Substitutions in an antibody against a heavy-metal-associated domain

An arginine on a helix of the target sits at the center of this site, with loops from both antibody chains gathered around it. The target is a heavy-metal-associated domain-containing protein from Acidithiobacillus, and the binder is an antibody Fv. All structures and binding outcomes here are computed, not measured.

Target: MVHAASATSIFKVPSMSCGDKACETAIYIALHRMPGVEHIRIDDMKRTVTVTYDSKKMSAPVLLRTFQRIGYPASLVHG

Starting antibody: VH: EVQLVESGGGLVQPGGSLRLSCAASGFTFKKSSMSWVRQAPGKGPEWVANIYHHNGLIHYVDSVKGRFTISRDNAKNSLYLQMNSLRAEDTAVYYCARRDVIYGNFDYWGQGTLVTVSS VL: DIQMTQSPSSLSASVGDRVTVTCRASEFIFNDLNWYQQKPGKAPKVLIYAADKLQSGVPSRFSGSGSGTDFTLTISSLQPEDFATYYCQQSLGLSSTFGQGTKLEIK

Predicted complex (target, then binder):
Amino acid sequence: MVHAASATSIFKVPSMSCGDKACETAIYIALHRMPGVEHIRIDDMKRTVTVTYDSKKMSAPVLLRTFQRIGYPASLVHG
Amino acid sequence: EVQLVESGGGLVQPGGSLRLSCAASGFTFKKSSMSWVRQAPGKGPEWVANIYHHNGLIHYVDSVKGRFTISRDNAKNSLYLQMNSLRAEDTAVYYCARRDVIYGNFDYWGQGTLVTVSS
Amino acid sequence: DIQMTQSPSSLSASVGDRVTVTCRASEFIFNDLNWYQQKPGKAPKVLIYAADKLQSGVPSRFSGSGSGTDFTLTISSLQPEDFATYYCQQSLGLSSTFGQGTKLEIK
Repeated sequence: MVHAASATSIFKVPSMSCGDKACETAIYIALHRMPGVEHIRIDDMKRTVTVTYDSKKMSAPVLLRTFQRIGYPASLVHG
Repeated sequence: EVQLVESGGGLVQPGGSLRLSCAASGFTFKKSSMSWVRQAPGKGPEWVANIYHHNGLIHYVDSVKGRFTISRDNAKNSLYLQMNSLRAEDTAVYYCARRDVIYGNFDYWGQGTLVTVSS
Repeated sequence: DIQMTQSPSSLSASVGDRVTVTCRASEFIFNDLNWYQQKPGKAPKVLIYAADKLQSGVPSRFSGSGSGTDFTLTISSLQPEDFATYYCQQSLGLSSTFGQGTKLEIK
């Protein structure tokens, strides 16, 4: 369920090369465990990750730091 | 069982160089991100460098940038740290550690190798 | 860099006591905090990850709590083998940092 405080950010992840499911799984788990993260959609073809989150608990800058730490540097494209 | 065995430590003068090695076994090394973590006498641990398994991306703590080089050889299940322009402040036990990519903790550590930098 | 400040620097306690150790981050780190135990002459060993998750093989008397900037490690009933130094580590930032440690002395 999406609340009024929900935000959606789209990240481009150029180094995302998921020939198997391992990197999708790693990215999914690393983001999903963060407080306030509600939904994650990974698009291997476009190399994008879409995150819906509670804006009172999470923010795009923090999600960018998480991408950096797990070794999948990202940039904010939208939101 | 997971094993990480460091070697190459020793006594060196300031400005000198050392190359540390870490031999890994008991896990799929090429699928694991690896770090060097050091601990000076009487101090807490300090992360030094990390190398990611999936793309070879490398990060260093600011105090060692330009002087230390982390590398890996997946065929030999080995991690390396080339340390140049050593300073007294670099004196520490150096640990090879496996880094959990998801949580960022260091879930396996070797026994460490001592590096002493003194005149 | 994110600074991690532990307190107390040292403490003494008796077997059976409930012990708490605290860790404060200089900025909000959510639940990206890990706890380690280090015995003399040994490498650190992870006890708790993600603030409150118990590492496999670690006795259940160890627990972690907190989020944001203030975190606590608790030993519910101190045992003789718990003599050690305890470190917290933040893993939010690219440059992971540890606290300075809390030395726990038995008796």

Numbering runs sequentially along each chain. The central arginine is target Arg69, flanked by Arg33 and Arg65. Each round is compared with the parent sequence, the best design up to that point.

Round 1 makes light-chain F30N, which is favored by the calculation. In CDR-L1, Phe30 lies against target Pro35, Met58 and Val62. Asn30 instead touches Met34 and hydrogen-bonds to the backbone of Pro35 and Lys57, while light-chain Phe28 gains contact with target Lys57 and Val62. A small amide probably suits these exposed loop backbones better than a ring. The variant becomes the parent sequence.

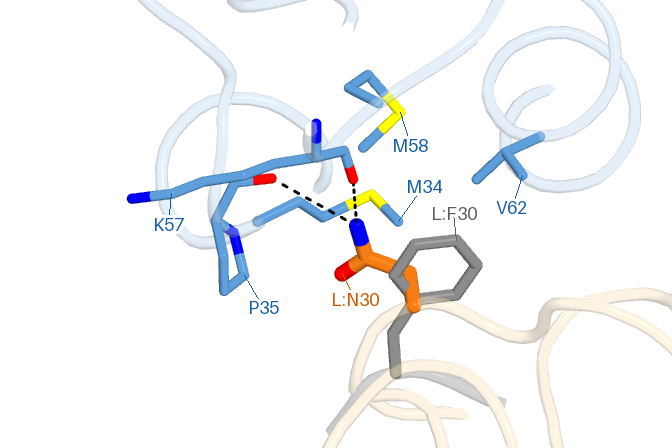
Light-chain F30N, with the old side chain gray, the new one orange, and target Met34, Pro35, Lys57, Met58 and Val62 blue. Here and below, any dashes link polar atoms that lie close in one sampled model; the discussion ignores those that don't recur across predictions.

Round 2, light-chain N31D, is predicted to be very damaging and is dropped. The hydrogen bond to target Arg33 becomes a salt bridge, but light-chain Asn30 loses its contacts with target Met34 and Pro35, and Phe28 leaves target Lys57. Placing a second carboxylate beside light-chain Asp32 may strain the loop.

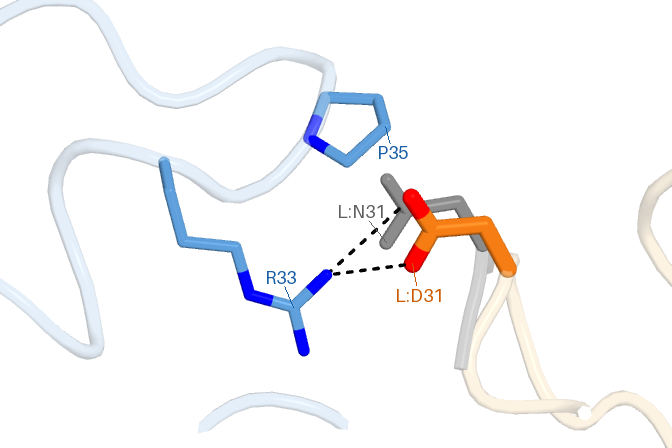
Light-chain N31D beside target Arg33 and Pro35.

In round 3, heavy-chain V101A gives a predicted loss and is not kept. The CDR-H3 backbone loses its hydrogen bonds from position 101 to target Arg69 and from Ile102 to target Arg33. Valine's branched side chain probably holds this backbone in shape better than alanine does.

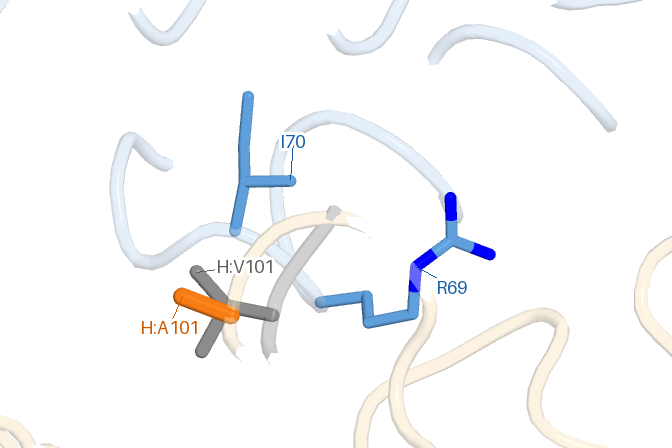
Heavy-chain V101A near target Arg69 and Ile70.

Round 4 combines heavy-chain L57F + R99Q + G104P and is strongly disfavored by the calculation. In the parent sequence, which stays, CDR-H2 Leu57 rests on target Pro73, while Arg99 and Gly104 only graze target Arg69. The variant has no reliable modelled placement. Proline could distort CDR-H3, but the three effects cannot be separated.

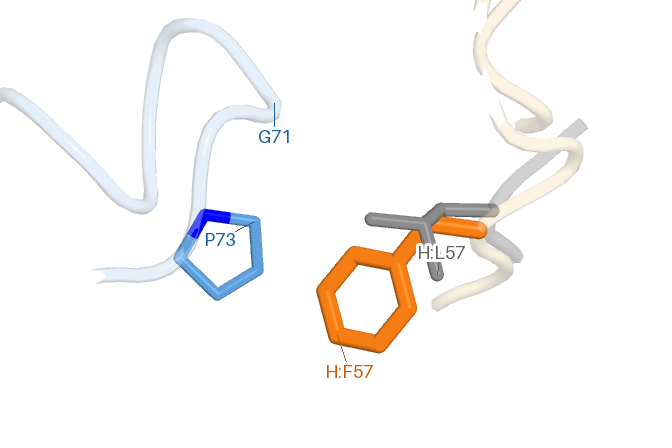
Heavy-chain L57F with target Gly71 and Pro73.

Light-chain L92S, in round 5, is predicted to stabilize the complex. In CDR-L3, Leu92 leans on target Val62 and Arg65, and its backbone bonds to Arg69. Ser92 keeps only the Arg65 contact but adds a hydrogen bond there. Light-chain Phe28 also gains a backbone bond to Arg65, and Asn30 reaches target Met58. The smaller, polar residue seems to let CDR-L1 settle closer, and it is carried forward.

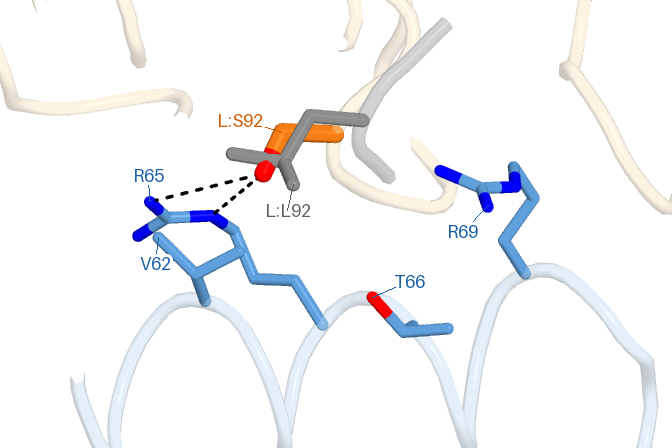
Light-chain L92S among target Val62, Arg65, Thr66 and Arg69.

Round 6 joins heavy-chain Y52L + G104L with light-chain G93D, for a large predicted loss. In CDR-H2, Tyr52 hydrogen-bonds to the backbone of target Gln68 and Arg69 and covers Arg69 through Gly71. Leu52, lacking the ring and hydroxyl, touches only Gly71. Leu104 brushes target Ile70, and Asp93 meets Arg69 without a salt bridge. The antibody shifts, and heavy-chain Val101 loses its bond to Arg69. Any of the three could be responsible, and none is kept.

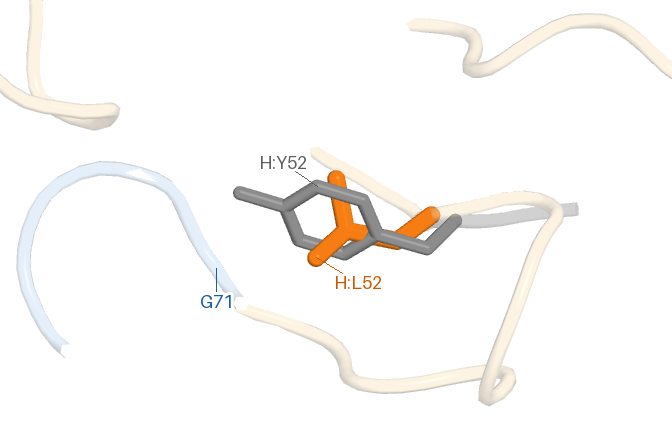
Heavy-chain Y52L near target Gly71, with the old binder overlaid on the new pose.

In round 7, light-chain N31D + D32N + L94F is predicted to be advantageous. Asp31 forms a salt bridge with target Arg33, while Asn32 replaces salt bridges to Arg33 and Arg69 with hydrogen bonds. Phe94 lies on target Gln68, as leucine did. Heavy-chain Val101 gains contact with target Ile70, and light-chain Ser92 a backbone bond to Arg69. Unlike in round 2, the negative charge is moved rather than doubled, which may explain the difference, although Phe94 could also contribute. All three enter the parent sequence.

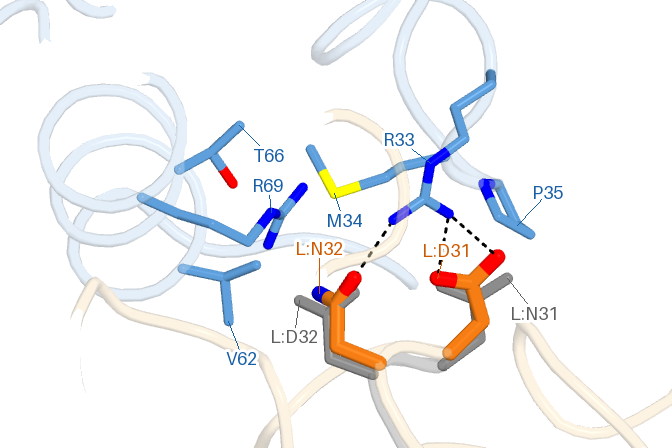
Light-chain N31D + D32N with target Arg33, Pro35, Arg69 and their neighbors.

Round 8 brings light-chain S91T, which is predicted to be tolerated, with no clear gain. Both residues bond to target Arg69 through their backbone, so an extra methyl group plausibly matters little. Heavy-chain Arg99 gains a hydrogen bond to the Arg69 backbone, without evident benefit. Ser91 stays.

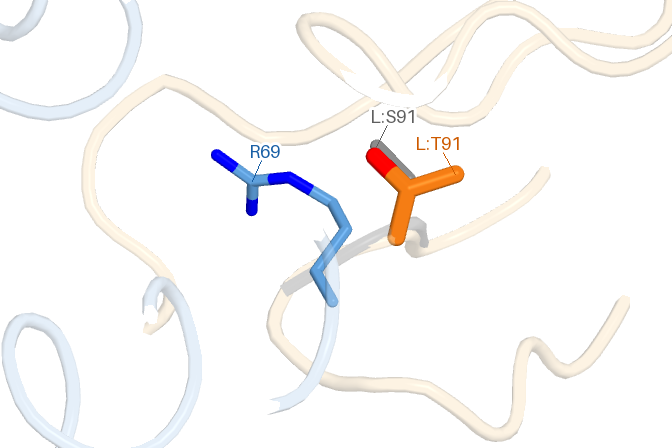
Light-chain S91T next to target Arg69.

Round 9, heavy-chain Y103W with light-chain F28Y + G93M, is predicted to be very harmful and is discarded. Tyr103 had rested on target Arg33, Phe28 on Lys57, Met58 and Val62, and Gly93 close to Arg65 and Arg69. Every replacement is larger, so crowding is possible, but the modelled complex is too uncertain to locate the problem.

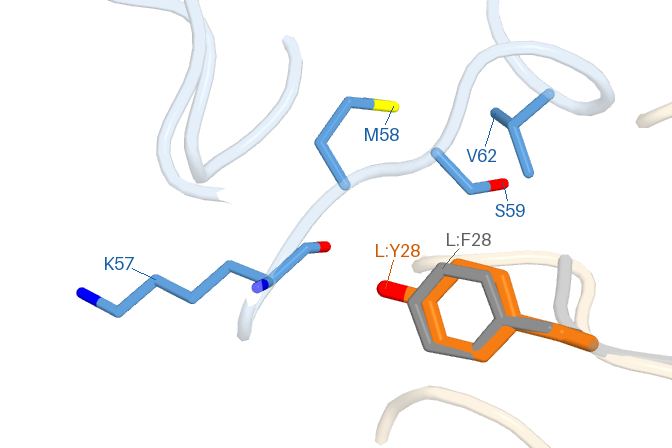
Light-chain F28Y overlaid on the earlier design's pose, with target Lys57, Met58, Ser59 and Val62.

Heavy-chain Y52D + N55Y + Y103V, in round 10, is predicted to destabilize the complex greatly. The antibody adopts a different pose. Asp52 forms a salt bridge with target Arg69 but loses tyrosine's bonds to the target backbone. Tyr55 meets target Arg65 and Gln68 instead of bonding to Gly71, and Val103 hardly reaches Arg33. The new charge pair apparently cannot make up for the disrupted fit, and the parent sequence stands.

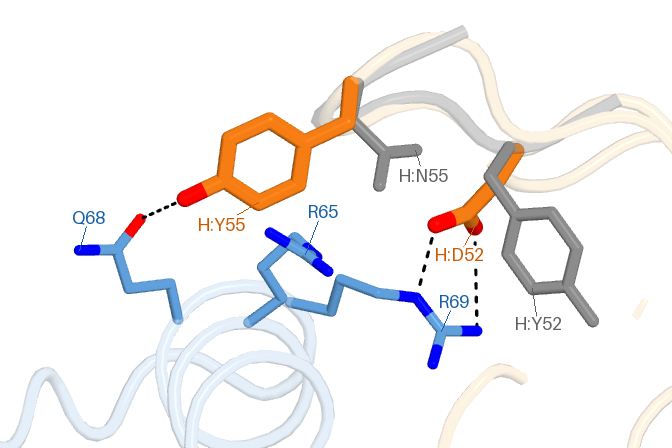
Heavy-chain Y52D + N55Y with target Arg65, Gln68 and Arg69, the old binder overlaid on the new pose.

Round 11 pairs heavy-chain H54Y + I102V with light-chain N32D and is disfavored by the calculation. Tyr54 still touches target Tyr72 but bonds to the backbone of Ile70 rather than Gly71. The shorter Val102 keeps its backbone bonds yet loses contact with target Ile29 and Ala30. Asp32 regains salt bridges to target Arg33 and Arg69, while recreating the adjacent aspartates of round 2. Lost packing and crowded charge are both plausible causes. The set is dropped.

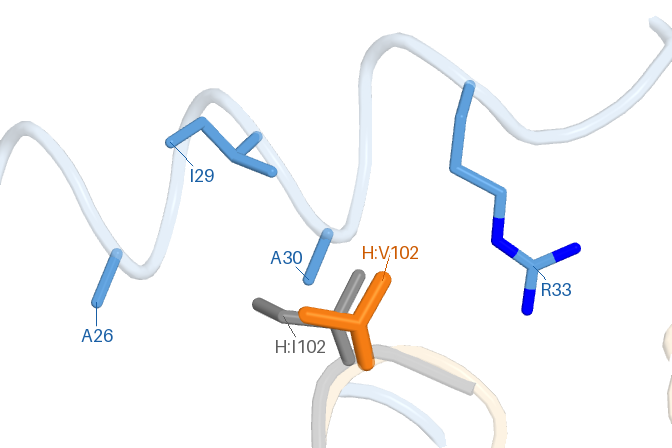
Heavy-chain I102V facing target Ala26, Ile29, Ala30 and Arg33.

In round 12, light-chain G93L produces a large predicted loss and is set aside. Gly93 makes only glancing contact with target Arg65 and Arg69, yet with leucine no dependable pose emerges. CDR-L3 may need glycine's small size or backbone freedom here, which would also fit the aspartate and methionine variants.

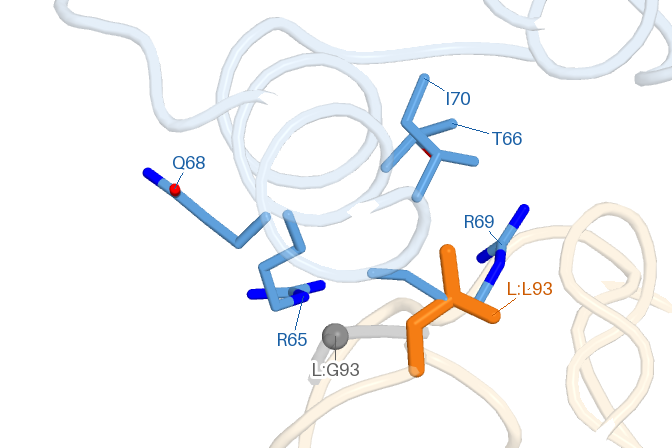
Light-chain G93L overlaid on the earlier design's pose, beside target Arg65, Gln68, Arg69 and their neighbors.

Round 13 combines heavy-chain V101A with light-chain F28G + D31Y and is predicted to be highly damaging. Ala101 again loses the bond to target Arg69. Gly28 keeps its backbone bond to Arg65 but has no ring to cover Lys57, Met58 and Val62. Tyr31 touches Pro35 but cannot form the Arg33 salt bridge, and heavy-chain Ile102 and Tyr103 also lose contacts with Arg33. These losses probably add up, and the parent sequence is retained.

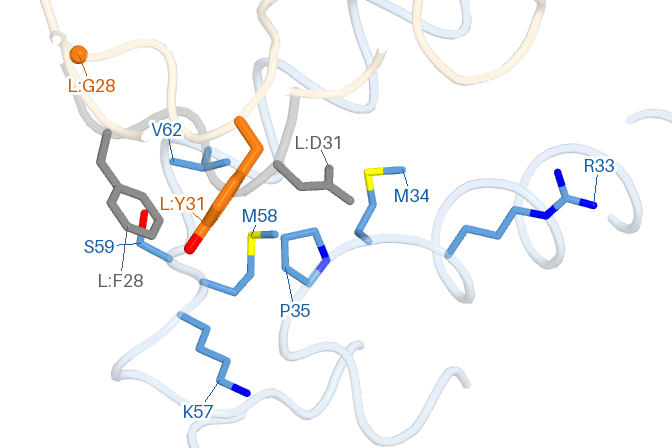
Light-chain F28G + D31Y with target Arg33, Pro35, Lys57, Met58, Val62 and their neighbors.

Round 14, heavy-chain N55G, is predicted to be harmful, so Asn55 stays. Removing the amide removes its hydrogen bond to the backbone of target Gly71, and heavy-chain His54 also lets go of Gly71 and Tyr72. Asn55 appears to steady the whole tip of CDR-H2.

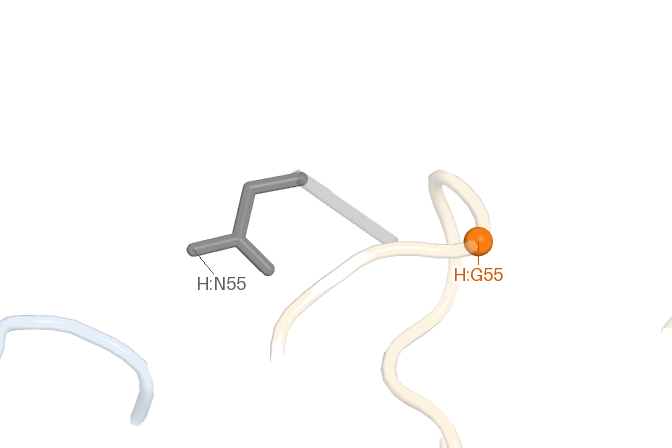
Heavy-chain N55G with the old binder overlaid on the new pose and no target residue near enough to draw.

In round 15, heavy-chain H54T + I102L with light-chain I29V is strongly disfavored by the calculation and is not adopted. His54 had engaged target Gly71 and Tyr72, and Ile102 target Ile29 and Ala30, while light-chain Ile29 was peripheral. Shortening one side chain and moving another's branch point might spoil the fit, but without a trustworthy pose the cause remains open.

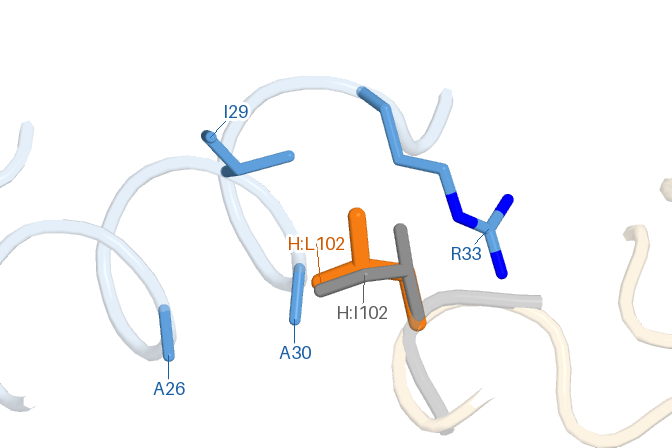
Heavy-chain I102L overlaid on the earlier design's pose, with target Ala26, Ile29, Ala30 and Arg33.

Heavy-chain Y103K, in round 16, is predicted to be harmless but no improvement, so Tyr103 stays. The ring lies on target Arg33, whereas lysine finds no lasting contact. That packing seems to contribute little.

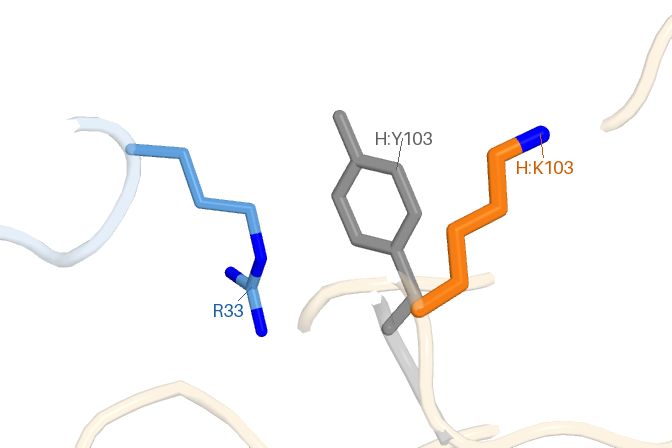
Heavy-chain Y103K near target Arg33.

The best design comes from round 7 and carries light-chain F30N + N31D + D32N + L92S + L94F. It is strongly favored over the start by the calculation, and its interface is modelled with confidence.

Final antibody: VH: EVQLVESGGGLVQPGGSLRLSCAASGFTFKKSSMSWVRQAPGKGPEWVANIYHHNGLIHYVDSVKGRFTISRDNAKNSLYLQMNSLRAEDTAVYYCARRDVIYGNFDYWGQGTLVTVSS VL: DIQMTQSPSSLSASVGDRVTVTCRASEFINDNLNWYQQKPGKAPKVLIYAADKLQSGVPSRFSGSGSGTDFTLTISSLQPEDFATYYCQQSSGFSSTFGQGTKLEIK

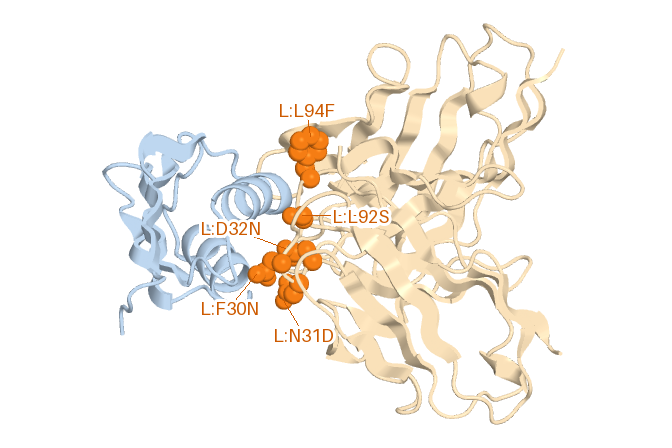
The final complex, with the target pale blue, the antibody pale orange, and side chains that differ from the start as orange spheres.

For this target, the predictions favor surrounding Arg69 with hydrogen bonds, from light-chain Asn32 and from the backbones of heavy-chain Val101 and Ile102 and light-chain Ser91 and Ser92. They favor small polar side chains at light-chain 30, facing the Pro35 and Lys57 backbones, and at 92, facing Arg65. Near Arg33, they prefer one aspartate paired with an asparagine at light-chain 31 and 32.

The favored design places light-chain Phe28 over target Met58 and Val62, Phe94 on Gln68, and heavy-chain Ile102 on Ile29 and Ala30. Heavy-chain Tyr52, His54 and Asn55 bond to the target backbone from Gln68 to Gly71. Among these, only Asn55 is tested alone. Light-chain 91 and heavy-chain 103 appear to allow some variation. The predictions argue against shrinking heavy-chain Val101 or Asn55, adding bulk at light-chain Gly93, and assuming that another salt bridge to an arginine will help.